Antibody Fv edits against a cyclase

Cyclase target sequence: MVYVLIRHVVEDFSKWKPGFDEHGSTRKKSGSKGGMLFRTSDDPNSLAILFEWDTIENARKFTESAELKQKMEEVGVISKPEIIFLDKIEDVIV

Starting Fv sequence: VH: QVQLVQSGAEVKKPGASVKVSCKASGYTPVPKLTHWVRQAPGQGLEWMGRIIEASGDAKYAPRLQDRVTMTRDTSTSTVYMELSSLRSEDTAVYYCARIGFFLSNYWGQGTTVTVSS VL: DVVMTQSPLSLPVTLGQPASISCKSSQSLLESDRPPEFNWFQQRPGQSPRRLIYEISNRASGVPDRFSGSGSGTDFTLKISRVEAEDVGVYYCMQWDFNFATFGQGTRLEIK

Computed backbone of the complex, before any changes:
């Protein structure tokens, strides 16, 4: 189980969100186990997504795919996505 | 396909202002972020700034920040670049471009602005 | 304030021979929460510029495979394996961090 942190800016969240949701079945088939979607407090179009993924191989295949690059432009991603692969060390209680 | 069509050539006096338009036509799911780039005769490309059409958020090259303003009209898919306090050094071809991080690469035809007394 | 410095500024090349263009950034493009993108553009005589390379090494659509890009950090290179007559023009590197962009000075490629 690995984690993938994605940061990018979108032109308009209300245009991006439906396309992101529609792409959910593709992410699941690619190995995604779900995650959390965040926006920054001072820019509602600056987004962060923390995904759980089944393997790093599948996560890299998905995030580096030409299909995802095309989808990101289609749904209005306007910045270079930052993609960070993470191993969870522990859950922090407090 | 997206086509970017710019307004026509302009001749201006020093101290005047110029406003160049860039209208997107055609179809495509292309991010609506537009760069403005100018090129003086015989010189290289100079980035002037960019505007996000949906929000109107603009960023300007520091060297031009005091004189450049970028605006948009979302109803006509048009963005504008206005350069004030014109000098002879502002004589250039002005381009608009939609350049995405991955696939998008669309340039207007250019607008010649001549500043002469 | 990132400065992009190209060399050479003028590049006469014999038809069919390789060409190489260097671009150096004044700051590393690897550092930042939002790392800048590095691009190469071509401007043929009398035309608008077009993008050749995005993300350092990826060819844009319709760009022949004789064009390749490489580099990291501060040093970047555009290579043409075999120059053709249609390759005449000026080549620009560009960095863009979403907010600000800067171009190199340009390299004029000519057939000698």

The site spans a target helix bearing K69, Q70, E73 and E74, the following loop from G76 to P81, and nearby V9, E11 and E82. In the starting design, heavy CDR-H3 lies against the helix and loop and hydrogen-bonds to E73, while nonpolar side chains from both chains gather around I78.

Binder residues are always labelled heavy or light, and unlabelled residues belong to the target. Numbering is sequential along each chain, not by an antibody scheme. All structures and binding effects here are computed, not measured. Each mutant is built on and compared with the reference, the best design so far.

Light D33E + light P36G leaves predicted binding unchanged. In CDR-L1, light D33 only grazes E82, and the longer glutamate finds no lasting partner. Light position 36 stays at the fringe of K80 as either proline or glycine, so little seems to be at stake. The starting design remains the reference.

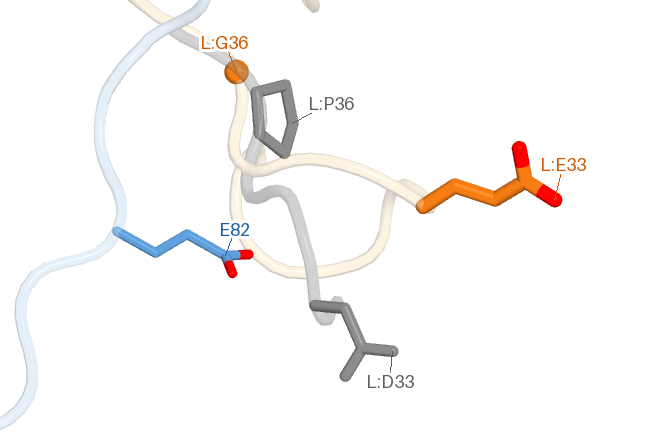
Light D33E + light P36G near target E82, with old side chains gray, new ones orange and target residues blue. Only one of the repeated predictions is pictured each time, with dashes for its possible hydrogen bonds; the text goes by what most predictions agree on, which may be fewer bonds.

With heavy P31S + light F98H, predicted binding is greatly reduced. Heavy P31 in CDR-H1 rests on E73 and I78, and light F98 in CDR-L3 covers V9, I78 and S79. The mutant cannot be placed reliably on the target. Polar replacements may weaken the nonpolar cover around I78, though neither edit is tested alone.

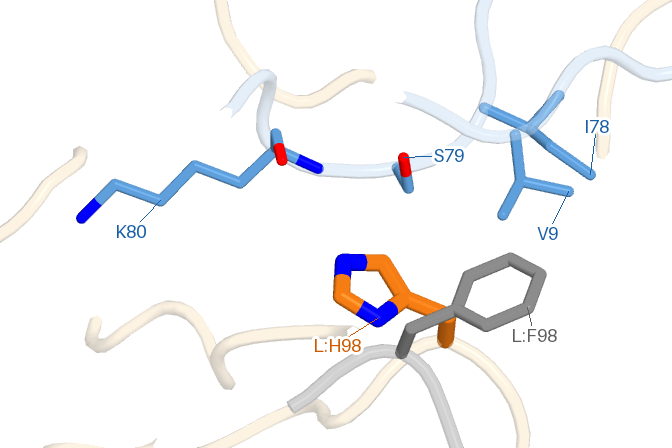
Light F98H with target V9, I78, S79 and K80.

Heavy P31A + light Y54A + light N58S is predicted to be tolerated, without a gain, and is not kept. The heavy-chain alanine still meets I78 and trades E73 for G76, suggesting that a small nonpolar residue suffices. The light-chain edits, in the framework and CDR-L2, remove only marginal contacts with K69. The salt bridge from light E55 to K69 also disappears, at no net cost.

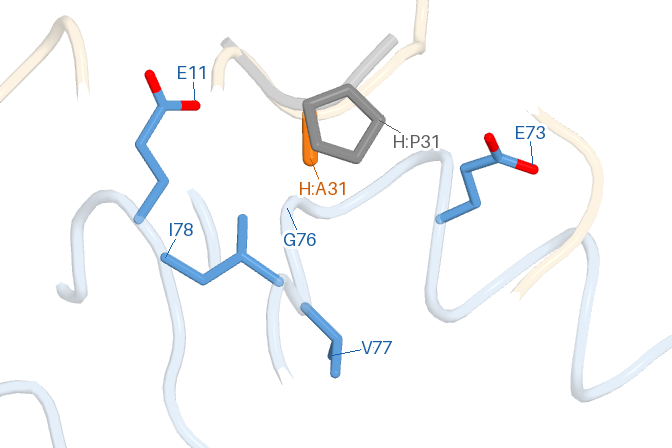
Heavy P31A with target E11, E73, G76, V77 and I78.

The modelled interface deteriorates sharply with heavy I52N + light S32R. Heavy I52 in CDR-H2 leans on I78, whereas light S32 has no stable target contact. No dependable bound structure emerges. A polar amide beside I78 is a plausible cause, but the added arginine cannot be excluded.

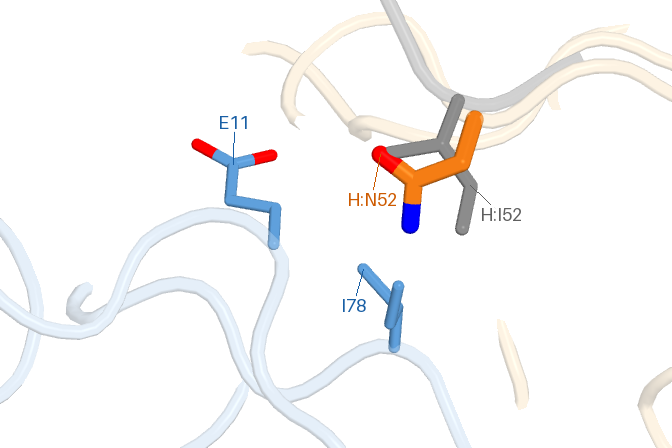
Heavy I52N, overlaid on the earlier design's pose, with target E11 and I78.

Light D97S improves predicted binding and becomes the reference. Neither aspartate nor serine at this CDR-L3 position holds a target contact, although light P35 now settles against E82. The effect looks indirect, perhaps through loop shape or the removal of negative charge near an acidic surface.

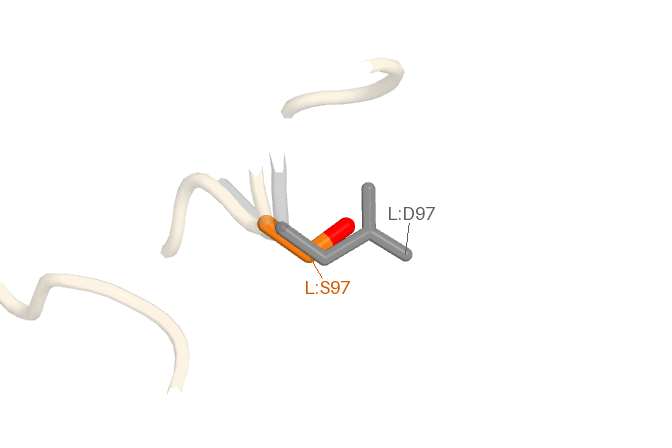
Light D97S, with no target residue close enough to be drawn.

Heavy F102M reduces predicted binding. The CDR-H3 phenylalanine lies against K69, E73 and P81. Methionine keeps the K69 contact and the backbone hydrogen bond to E73 but gives up the remaining packing, so in this setting it seems to fill the space less well than the ring.

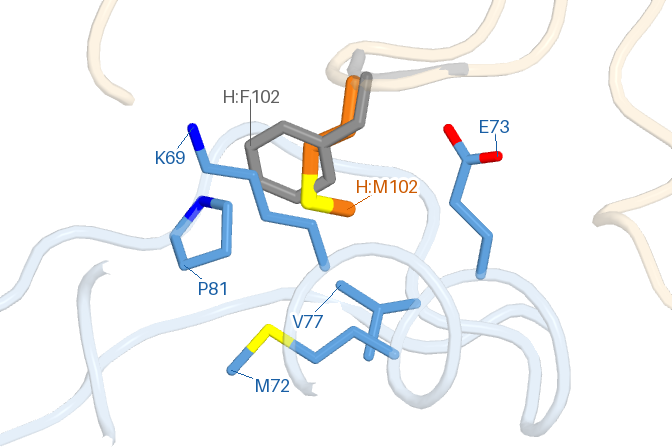
Heavy F102M with target K69, M72, E73, V77 and P81.

Heavy F101D is predicted to be severely damaging. The original ring stretches along I78, S79 and K80, and with aspartate the binding position becomes uncertain. The edit probably both removes useful nonpolar surface and puts a negative charge too near E73.

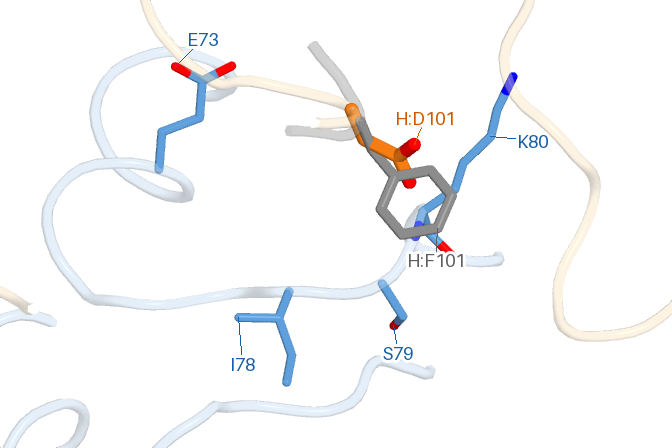
Heavy F101D with target E73, I78, S79 and K80.

For heavy I52N + heavy A54R + heavy F101W, predicted binding is greatly reduced. In the reference, heavy I52 and heavy F101 both touch I78, and heavy A54 skims E11. The mutant's contacts are too uncertain to read. Heavy I52N has now appeared in two large losses, which casts suspicion on it, though the bulkier arginine and tryptophan could also crowd the site.

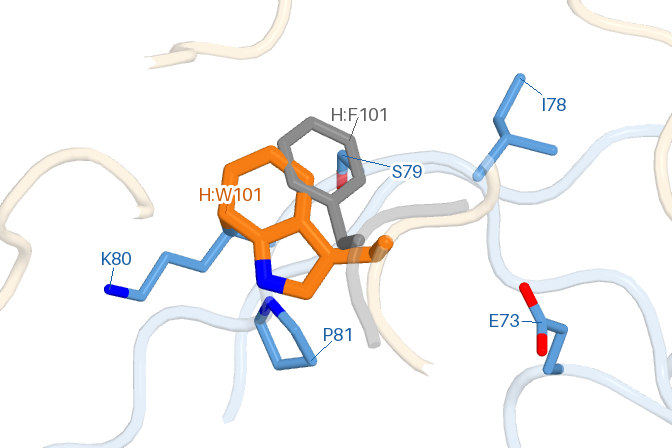
Heavy F101W with target E73, I78, S79, K80 and P81.

With heavy F102M + light P35N + light F98L, the modelled interface improves greatly, and all three edits are carried forward. Where light P35 simply rested on E82, asparagine hydrogen-bonds to the K80 backbone and lies against K80 and E82. Light L98 retains V9 and I78 but releases S79. Heavy M102 meets A66 and K69, while heavy F101 shifts from I78 toward K69 and E73. Since the methionine alone was damaging, the gain probably comes from the light-chain edits or from the combination.

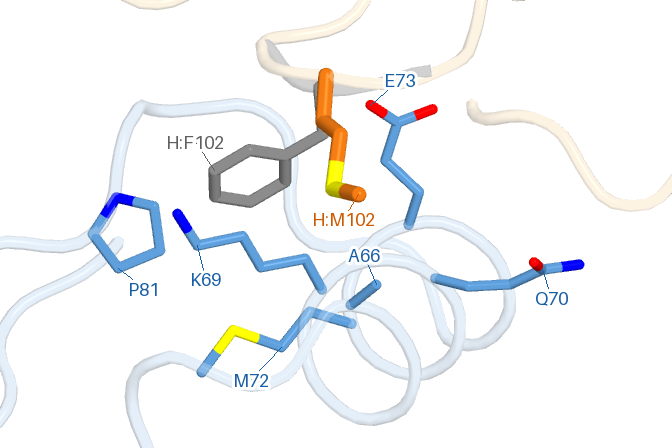
Heavy F102M with target A66, K69, Q70, M72, E73 and P81.

Heavy S104R is predicted to be damaging. This CDR-H3 serine hydrogen-bonds to E73 through both backbone and side chain. Arginine keeps the backbone bond and rests against the glutamate without forming a salt bridge. A small, well-placed hydroxyl appears to be worth more here than an opposite charge.

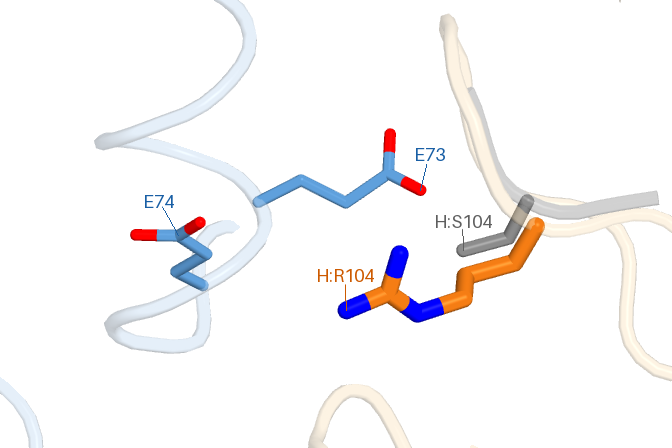
Heavy S104R with target E73 and E74.

Heavy P29R + light N35S + light L98Y strongly reduces predicted binding. The CDR-H1 arginine reaches E74, which proline only brushed, and the tyrosine adds S79 to V9 and I78. However, serine loses the asparagine's hydrogen bond to K80, and the neighbouring backbone bond from light P36 to K80 goes too. The added packing apparently cannot offset a loosened CDR-L1, although the arginine or tyrosine may carry its own cost.

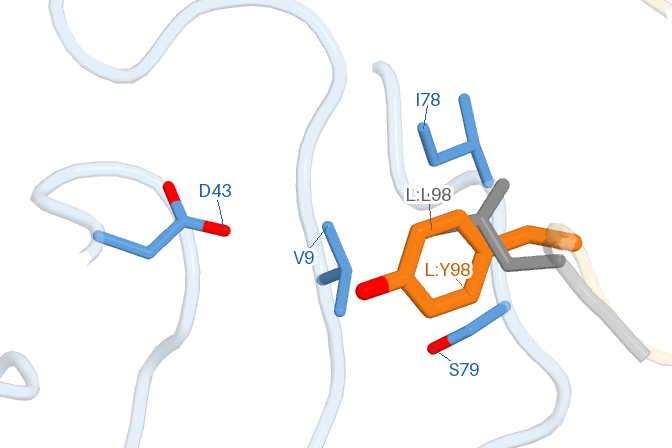
Light L98Y with target V9, D43, I78 and S79.

The modelled interface deteriorates with heavy P29D + heavy F101N + light W96M. The aspartate sits near the similarly charged E74. Heavy N101 gains a hydrogen bond to the S79 backbone but gives up the phenylalanine's contacts with K69, E73, V77 and P81. Light M96 loses a faint touch on I78, and the salt bridge from light E55 to K69 breaks. Repulsion and lost packing may both contribute.

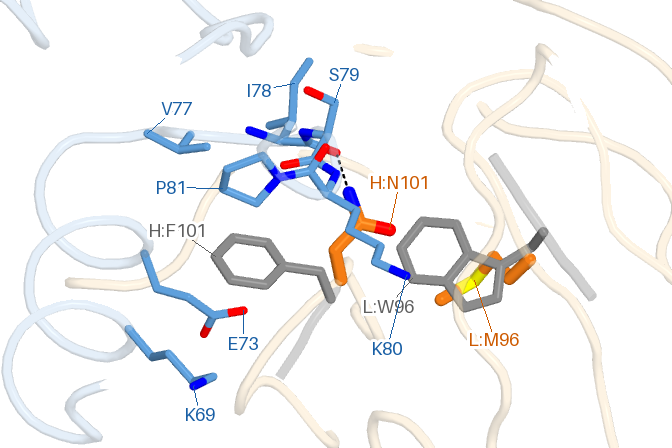
Heavy F101N + light W96M with target K69, E73 and V77 through P81.

Predicted binding is improved by heavy F101L + light E37D, which becomes the reference. Leucine covers less of the target than phenylalanine but preserves the V77 and K80 contacts and the backbone bond to E73. In CDR-L1, the shorter aspartate sits against K80, which glutamate hardly reached. A closer fit of acid to lysine could explain the gain, but the two edits are not separated.

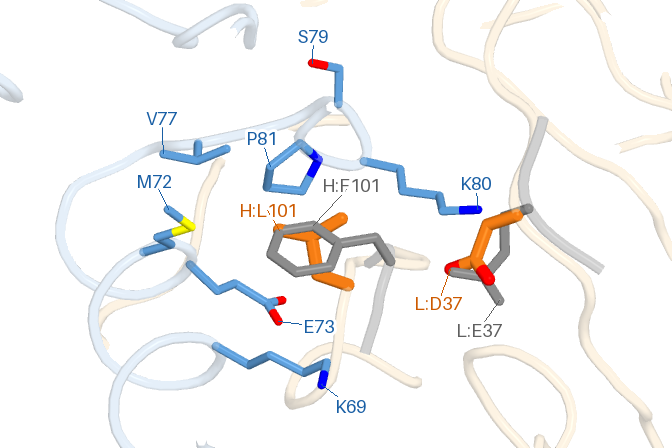
Heavy F101L + light E37D with target K69, E73, V77, K80 and their neighbours.

Light N35G reduces predicted binding. Glycine has no side chain to bond with the K80 backbone, and light P36 and light D37 also lose their hold on K80. This single edit suggests that the asparagine both anchors CDR-L1 and positions its neighbours, a job that flexible glycine does poorly.

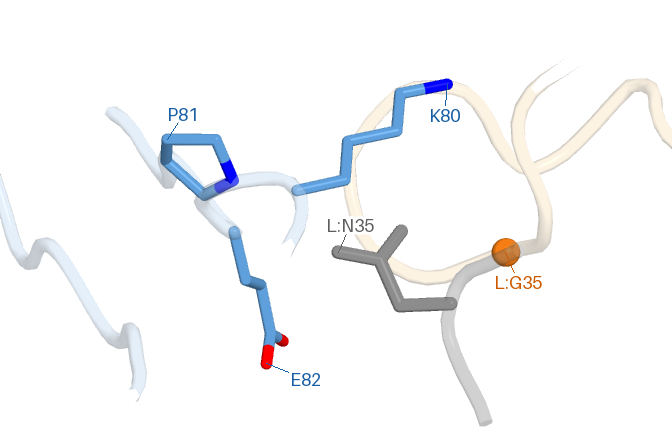
Light N35G with target K80, P81 and E82.

Heavy G100Y + heavy L103Y + light E55T is predicted to be highly damaging. Heavy Y100 spreads over E73, V77 and I78, where glycine scarcely met E73, but heavy L101 loses V77 and its backbone bond to E73. Heavy Y103 lacks leucine's contact with E74, and light T55 cannot form the K69 salt bridge. That bridge was lost earlier without net harm, so crowding of CDR-H3 seems the likelier cause.

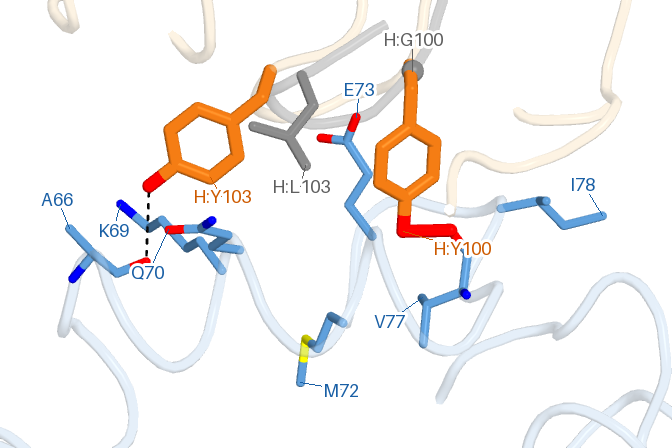
Heavy G100Y + heavy L103Y with target K69, Q70, E73, V77, I78 and their neighbours.

With heavy I52V + light N35V + light L98F, the modelled interface deteriorates markedly. Heavy V52 keeps E11 and I78, light F98 regains S79, and light E55 adds a salt bridge to K80. Light V35 touches K80 and E82, but its side chain cannot hydrogen-bond. Losing the bond to the K80 backbone is a likely contributor, in line with the serine and glycine mutants.

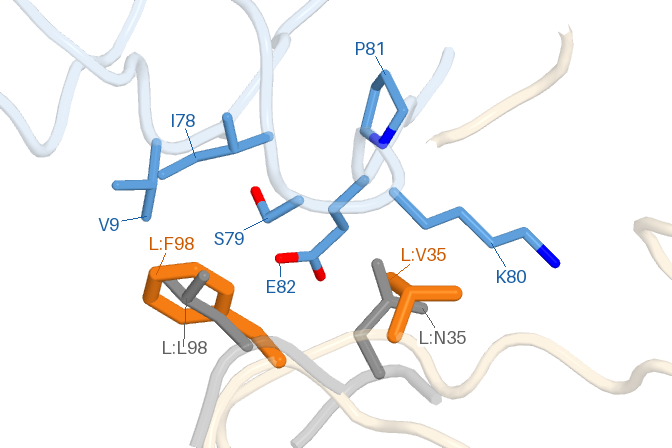
Light N35V + light L98F with target V9 and I78 through E82.

Heavy L101I leaves predicted binding unchanged, so leucine stays. Isoleucine keeps V77 and the backbone bond to E73 while exchanging K80 for packing against K69, E73 and S79. Either aliphatic shape seems to suit this position.

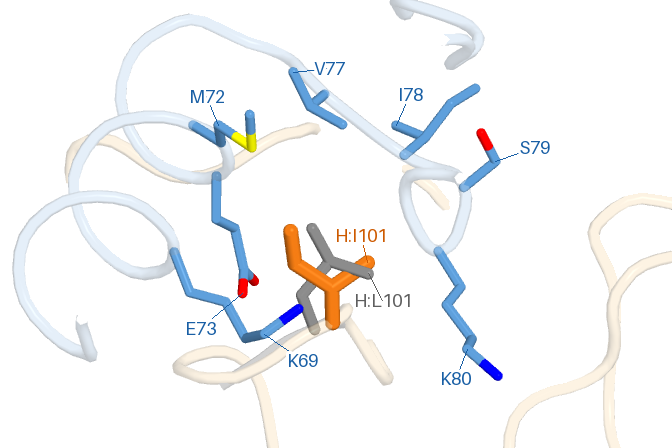
Heavy L101I with target K69, M72, E73 and V77 through K80.

Predicted binding is greatly reduced by heavy K32F. This CDR-H1 position bonds to E11 through its backbone both before and after, so the contacts do not explain the loss. Lysine's positive charge may help near the acidic E11.

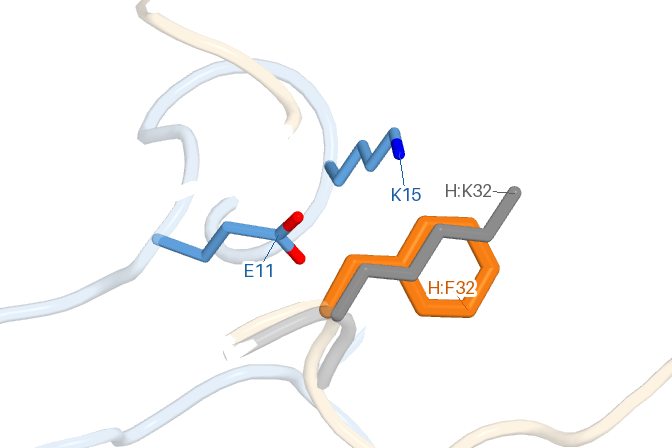
Heavy K32F with target E11 and K15.

The best design overall carries heavy F101L + heavy F102M + light P35N + light E37D + light D97S + light F98L. Its interface is modelled with confidence, and its predicted binding is greatly improved over the start.

Final Fv sequence: VH: QVQLVQSGAEVKKPGASVKVSCKASGYTPVPKLTHWVRQAPGQGLEWMGRIIEASGDAKYAPRLQDRVTMTRDTSTSTVYMELSSLRSEDTAVYYCARIGLMLSNYWGQGTTVTVSS VL: DVVMTQSPLSLPVTLGQPASISCKSSQSLLESDRNPDFNWFQQRPGQSPRRLIYEISNRASGVPDRFSGSGSGTDFTLKISRVEAEDVGVYYCMQWSLNFATFGQGTRLEIK

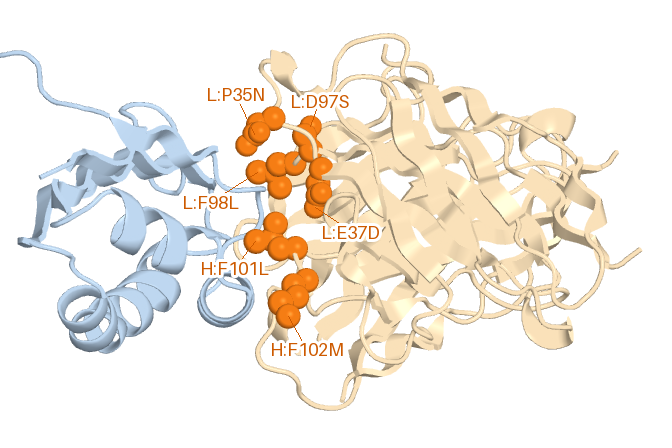
The whole final complex, with the target pale blue, the binder pale orange and side chains that differ from the start as orange spheres.

The predictions favor a binder that holds E73, I78 and K80 together. At E73, they favor backbone hydrogen bonds from heavy positions 101 to 104, with serine at heavy 104. Leucine or isoleucine suits heavy 101, while methionine at heavy 102 is supported only alongside the light-chain edits. Around I78, the preference is for modest nonpolar side chains: proline or alanine at heavy 31, isoleucine at heavy 52, and leucine at heavy 33 and light 98. At K80, the favored arrangement is light N35 bonding to the backbone, with light P36 and light D37 alongside. Heavy K32 and light S97 are also preferred, for less visible reasons. The predictions argue against replacing light N35, and against arginine at heavy 104 or aspartate at heavy 101. On the weaker evidence of combined edits, they also disfavor polar residues around I78, added acid beside E74 and extra aromatic bulk in CDR-H3.